The target was TATA-box binding protein from Bacillales.

Target sequence: MGKWSGWCVLALLLVMGAVYWMPAQAKEEKPVVTEMMKVLEKTGATGVSVQVRMRTAMGEGLRSEQVKELATKWAQQLEIPFSPSEQSRKHNILAYRTTYTQNGVDLSYEVTGVPKNGAFSVYLVLQLSGNRDSLLYIGQVQETFTNALQSADFIPQISTCIRGLYNVKMGVDQQEGKILSIFGTLQATELERLQDETVVSISGYTPMWESFIALNGQKMNLQVATHRDSHSGTWITVGTPIITVEY

Starting binder sequence: MTLEELLKELIRISKNLDHKITLRELLRGAKKGEDEKKIINALMNIVERNEEYIDVYKEKFMN

All structures and effects described here were predicted rather than measured, and real binding may differ.

The first variant put tyrosine in place of the binder's Arg24 and leucine in place of Ile54, and its estimated affinity was lower than that of the starting design, which remained the reference. Arg24, in helix 2, had formed a salt bridge with target Glu192 and rested against Leu194, whereas Ile54, in helix 4, had only grazed target His91. The variant could not be placed reliably on the target, so its contacts were unknown.

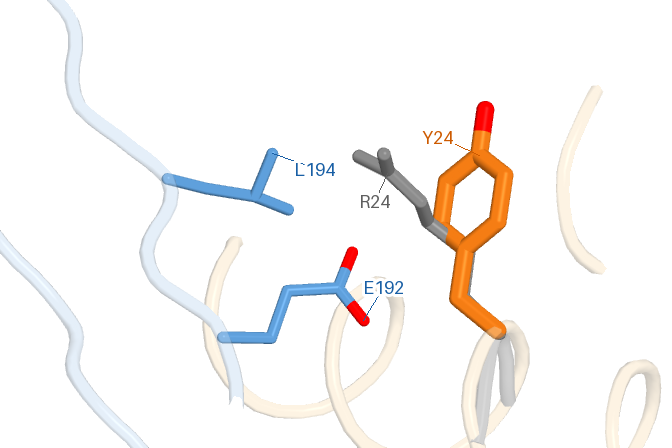
Tyrosine (orange) in place of Arg24 (gray), overlaid on the reference pose near target Glu192 and Leu194 (blue). Dashes in these pictures mark polar contacts in a single prediction; some don't hold up in repeat predictions, and the text doesn't count them.

Threonine in place of Asp18 and valine in place of Arg24, both in binder helix 2, left predicted binding about as it was. Threonine preserved the hydrogen bonds to target Ser201 and Tyr247, while valine made no lasting contact. The salt bridge from Arg24 therefore seemed dispensable, at least in this pairing. Neither edit was kept.

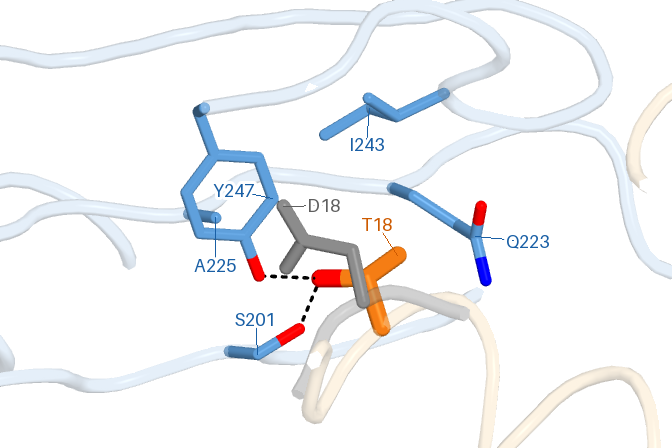
Threonine in place of Asp18, with target Ser201, Gln223 and Tyr247.

With tyrosine in place of Lys58 in helix 4, the binder's predicted affinity rose sharply. Lysine had lain against target His91 alone, but tyrosine also reached Ile93 and Val114. Its ring probably covered this largely nonpolar patch better than a flexible, charged chain could. This variant became the reference.

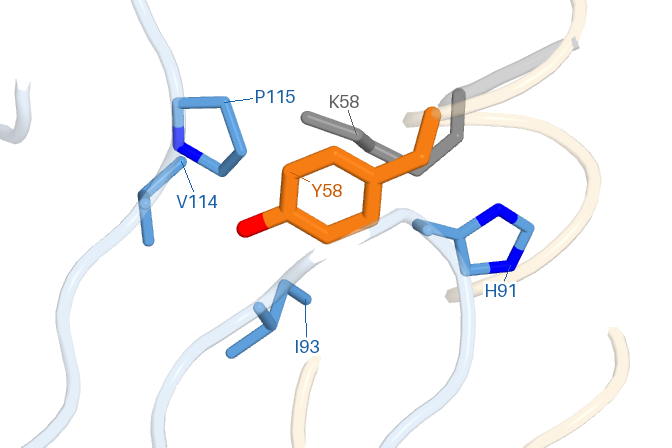
Tyrosine in place of Lys58, with target His91, Ile93 and Val114.

Proline in place of the binder's Arg28 amounted to a large predicted setback and was discarded. Arginine had paired with target Glu192, and no dependable binding arrangement emerged for the variant. Proline lacks both the charge and a backbone amide hydrogen, so it may have disrupted helix 2 as well as the salt bridge.

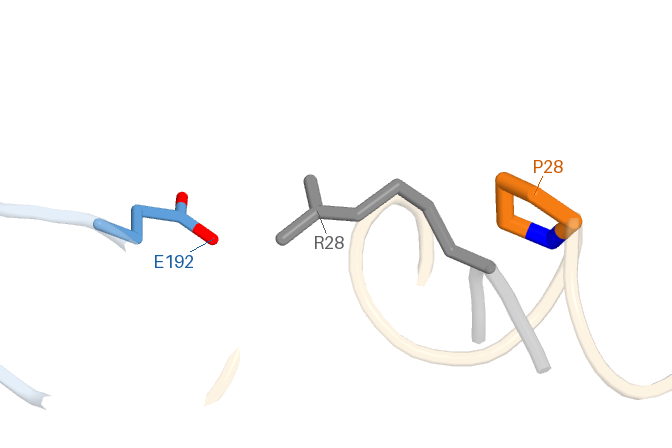
Proline in place of Arg28, overlaid on the reference pose near target Glu192.

Given valine in place of Thr22 and tryptophan in place of Tyr58, the binder was expected to hold the target less well than the reference did. Valine still touched target Ile242 but lost the hydrogen bond to Gln223. Tryptophan kept tyrosine's partners and added target Pro115, while binder Glu59 parted from target His91. Either the missing hydroxyl or the larger ring could have been responsible, and both edits were dropped.

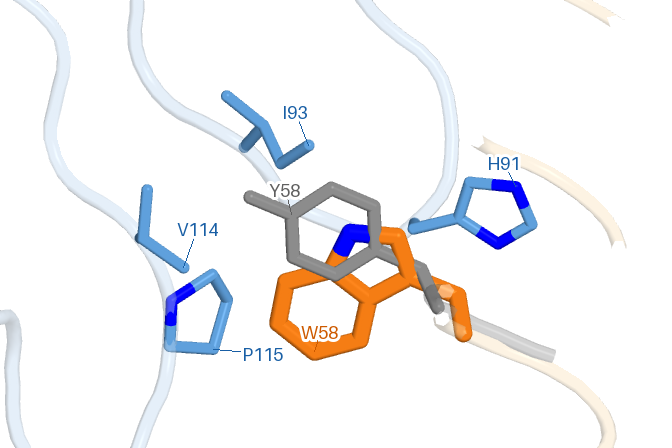
Tryptophan in place of Tyr58, with target His91, Ile93, Val114 and Pro115.

After alanine was put in place of the binder's Ile54, computed affinity was essentially unchanged. Both side chains merely brushed target His91, suggesting that bulk here contributed little. The reference retained isoleucine.

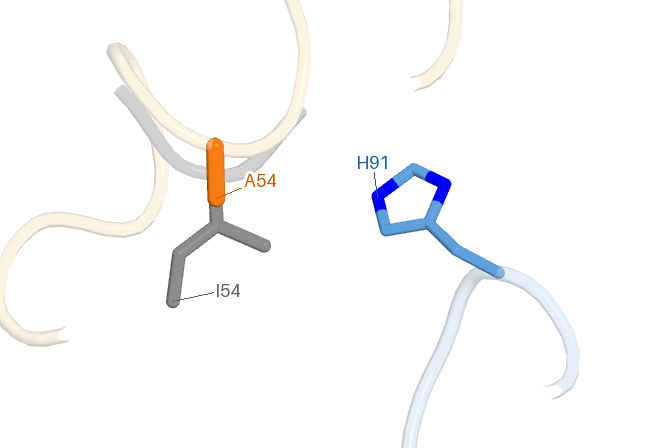
Alanine in place of Ile54, with target His91.

For tyrosine in place of the binder's Arg24, now on its own, estimated affinity was far below that of the reference. Arginine had lain along target Glu192 and Leu194, and the variant again had no trustworthy placement. Since valine had been tolerated alongside Thr18, a poorly accommodated ring seemed a likelier cause than lost charge alone. Arg24 stayed.

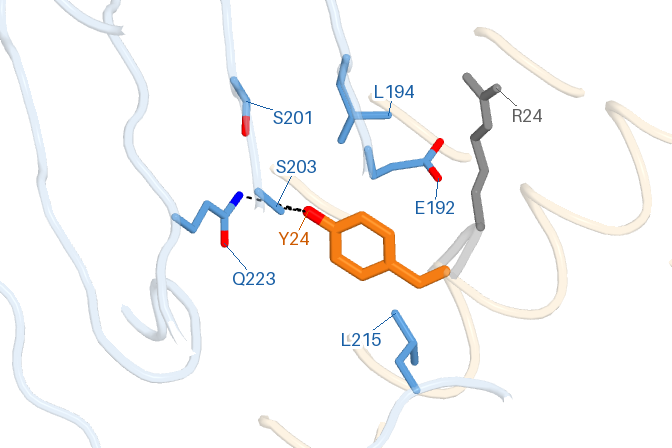
Tyrosine in place of Arg24, with target Glu192, Leu194 and their neighbours.

Glutamate in place of Arg49, in binder helix 3, weakened predicted binding and was not kept. Arginine had sat close to the like charge of target Arg53, and glutamate turned that encounter into a salt bridge. However, the hydrogen bonds to target Gln51 and Thr244 disappeared, and they apparently mattered more than the new charge pair.

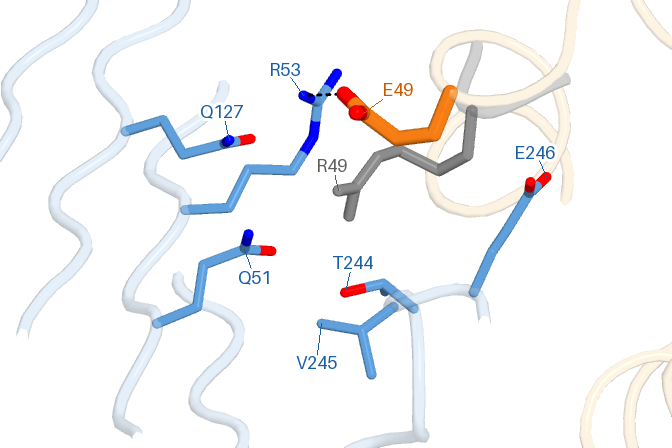
Glutamate in place of Arg49, with target Gln51, Arg53 and Thr244.

With tyrosine in place of Ile46 in helix 3, the binder's modelled affinity fell steeply. Both residues met target Ile242, and the loss of contact between binder Leu17 and target Asp196 hardly explained so large an effect. The ring may have been too bulky, and isoleucine was retained.

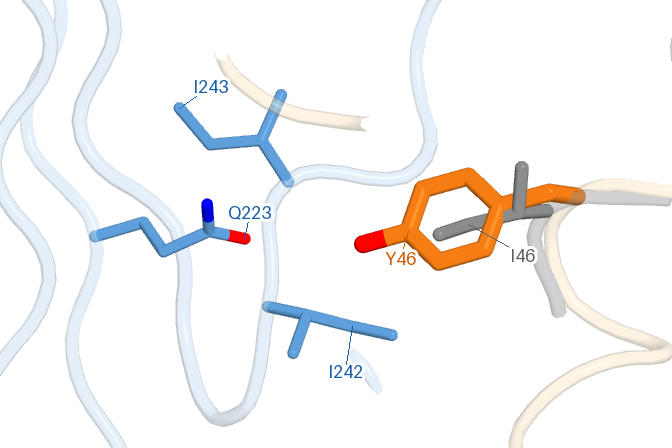
Tyrosine in place of Ile46, with target Gln223, Ile242 and Ile243.

Methionine in place of Asn45, in the same binder helix, was a predicted improvement. Asparagine had only skimmed target Arg55, Ile242 and Thr244, whereas methionine settled against Pro241 and Ile242. A longer, flexible, nonpolar chain plausibly suited this hydrophobic stretch of loop. The variant became the reference, carrying both Met45 and Tyr58.

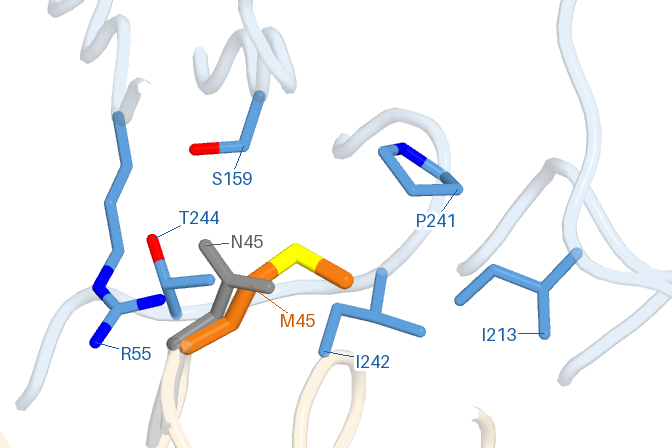
Methionine in place of Asn45, with target Pro241, Ile242 and Thr244.

Given phenylalanine in place of Met45 and glutamate in place of Arg49, the binder was expected to hold the target far less well than the reference did. Phenylalanine left target Pro241 and Ile242 for Gln157, Ile158, Ser159 and Thr244. Glutamate again traded hydrogen bonds for a salt bridge with target Arg53. It had already been unfavorable alone, so the ring's share of the loss was uncertain. Neither edit was kept.

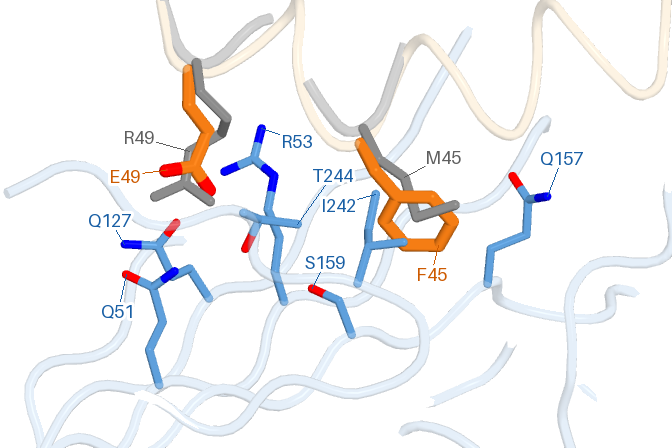
Phenylalanine in place of Met45 and glutamate in place of Arg49, with target Arg53, Gln157 and Ile242.

After phenylalanine was put in place of the binder's Lys38 and leucine in place of Met45, computed affinity was greatly reduced. Lys38, in helix 3, had hydrogen-bonded to the backbone of target Ala214; phenylalanine could not, and met target Trp21 instead. Leucine kept contact with target Ile242 but not Pro241. Either loss could have mattered, and the reference stood.

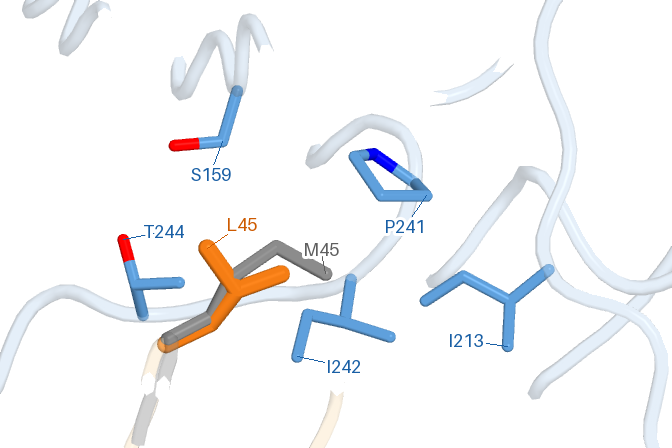
Leucine in place of Met45, with target Pro241 and Ile242.

The variant with phenylalanine in place of Glu34, in a binder loop, had a much lower estimated affinity than the reference and was set aside. Glutamate had made hydrogen bonds to target Asn216, including its backbone. The ring lay against target Leu215 and Asn216 without replacing them, and binder Lys38 lost its bond to target Ala214. This edge of the site appeared to need polar partners.

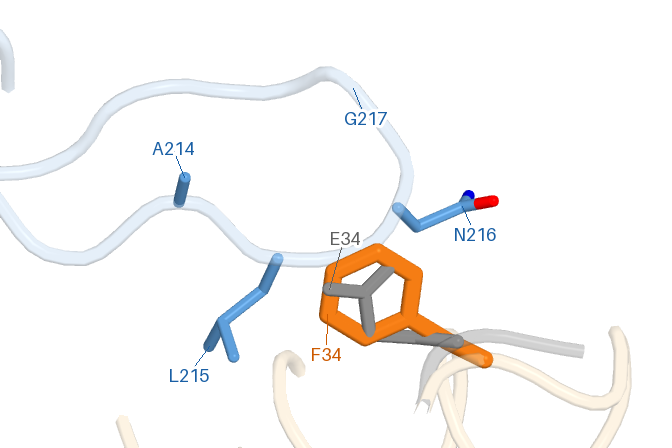
Phenylalanine in place of Glu34, with target Ala214, Leu215 and Asn216.

Threonine in place of Met45 and lysine in place of Asn50 in the binder weakened predicted binding. The short threonine touched target Gln157 rather than Pro241 and Ile242. Lysine, in the loop after helix 3, lost asparagine's hydrogen bond to target Glu246 and scarcely met that residue despite its opposite charge. The two effects could not be separated, and both edits were dropped.

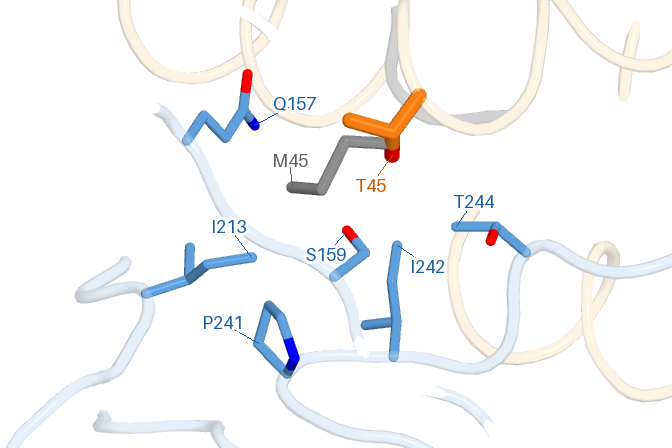
Threonine in place of Met45, with target Gln157, Pro241 and Ile242.

With histidine in place of Asn41 in helix 3, the binder's modelled affinity stayed about where it was. Histidine turned a glancing contact with target Gln157 into packing and hydrogen bonding. Such bonds may only have repaid the cost of displacing water. The reference kept asparagine.

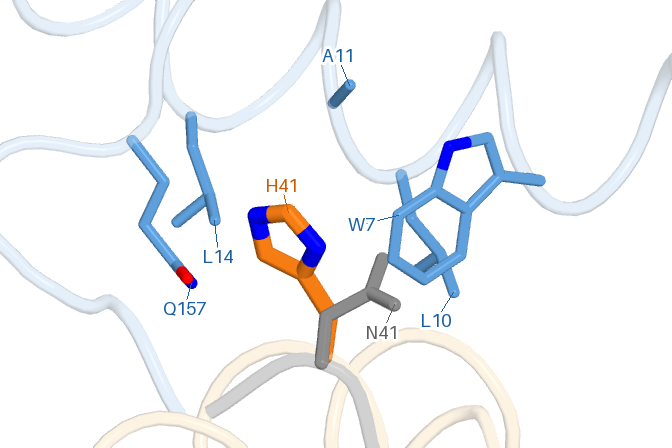
Histidine in place of Asn41, with target Trp7, Leu10, Leu14 and Gln157.

Histidine in place of the binder's Arg24 was a predicted setback and was not adopted. The shorter, mostly neutral ring made no persistent contact, giving up target Glu192 and Leu194. Valine had also lacked contacts here, in a variant that fared no worse than its reference, so those losses were probably only part of the explanation.

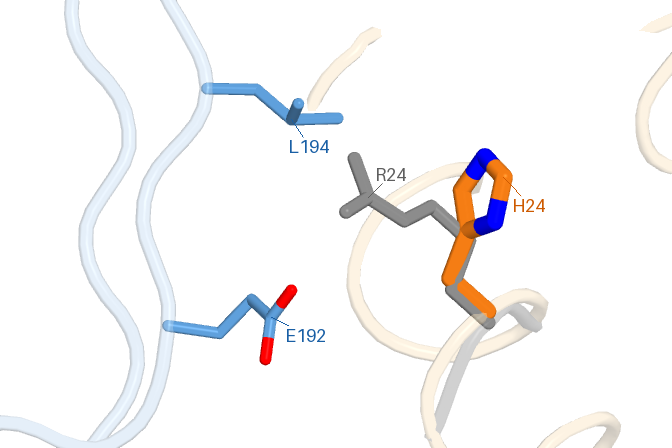
Histidine in place of Arg24, with target Glu192 and Leu194.

Given serine in place of Asp18 and phenylalanine in place of Glu25, both in helix 2, the binder was expected to hold the target better than the reference did. Serine preserved the hydrogen bonds to target Ser201, Gln223 and Tyr247 and added a backbone bond with Tyr247. Glu25 had bonded to target Ser203 but sat near the like charge of Glu192. Phenylalanine removed that charge and extended the packing from target Met220 to Ile213, Leu215 and Gln218. Both edits could have helped, though neither was tested alone, and they entered the reference together.

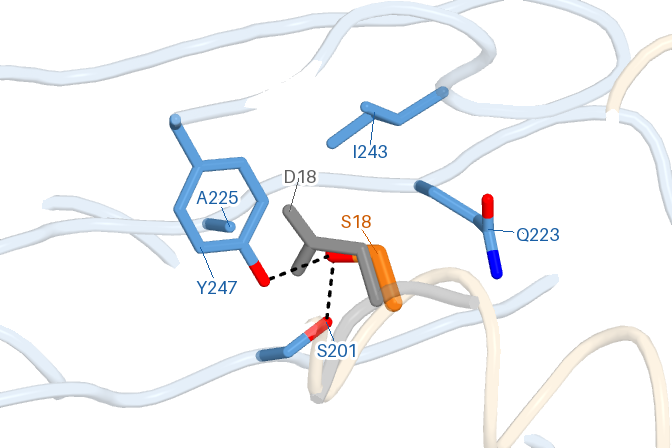
Serine in place of Asp18, with target Ser201, Gln223 and Tyr247.

After asparagine was put in place of Asp55 in binder helix 4, computed affinity was about the same. The hydrogen bond to target His91 survived, and the salt bridge with target Lys90 passed to binder Glu51, which may have compensated. The edit was not kept.

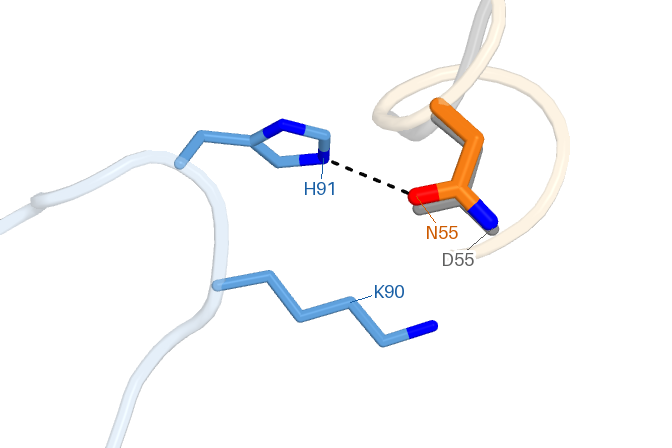
Asparagine in place of Asp55, with target Lys90 and His91.

The best design overall carried Ser18, Phe25, Met45 and Tyr58. It was predicted to bind far better than the starting design, with a confidently modelled interface.

Final binder sequence: MTLEELLKELIRISKNLSHKITLRFLLRGAKKGEDEKKIINALMMIVERNEEYIDVYYEKFMN

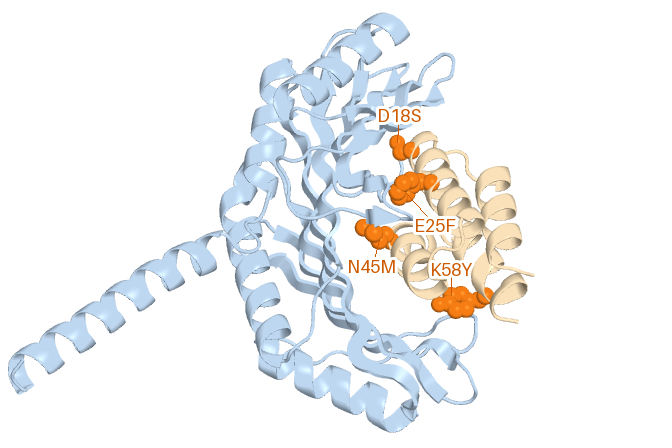
The final complex, with the target pale blue, the binder pale orange and side chains differing from the start as orange spheres.

Overall, the predictions favored a binder that covered the target's nonpolar patches with well-fitted side chains: tyrosine at 58 against target His91, Ile93 and Val114, and methionine at 45 against target Pro241 and Ile242. They also favored phenylalanine at 25, against target Ile213, Leu215 and Met220, paired with a small hydrogen-bonding residue at 18. Around these, they supported keeping the binder's polar contacts: Arg24 and Arg28 facing target Glu192, Glu34 facing target Asn216, and Arg49 facing target Gln51 and Thr244. The case for binder Thr22, Lys38 and Asn50 rested only on paired edits, while positions 41, 54 and 55 tolerated the changes tried. The predictions argued against proline within helix 2, aromatic rings at 24, 34 or 46, and a charge reversal at 49 that gained a salt bridge at the expense of hydrogen bonds.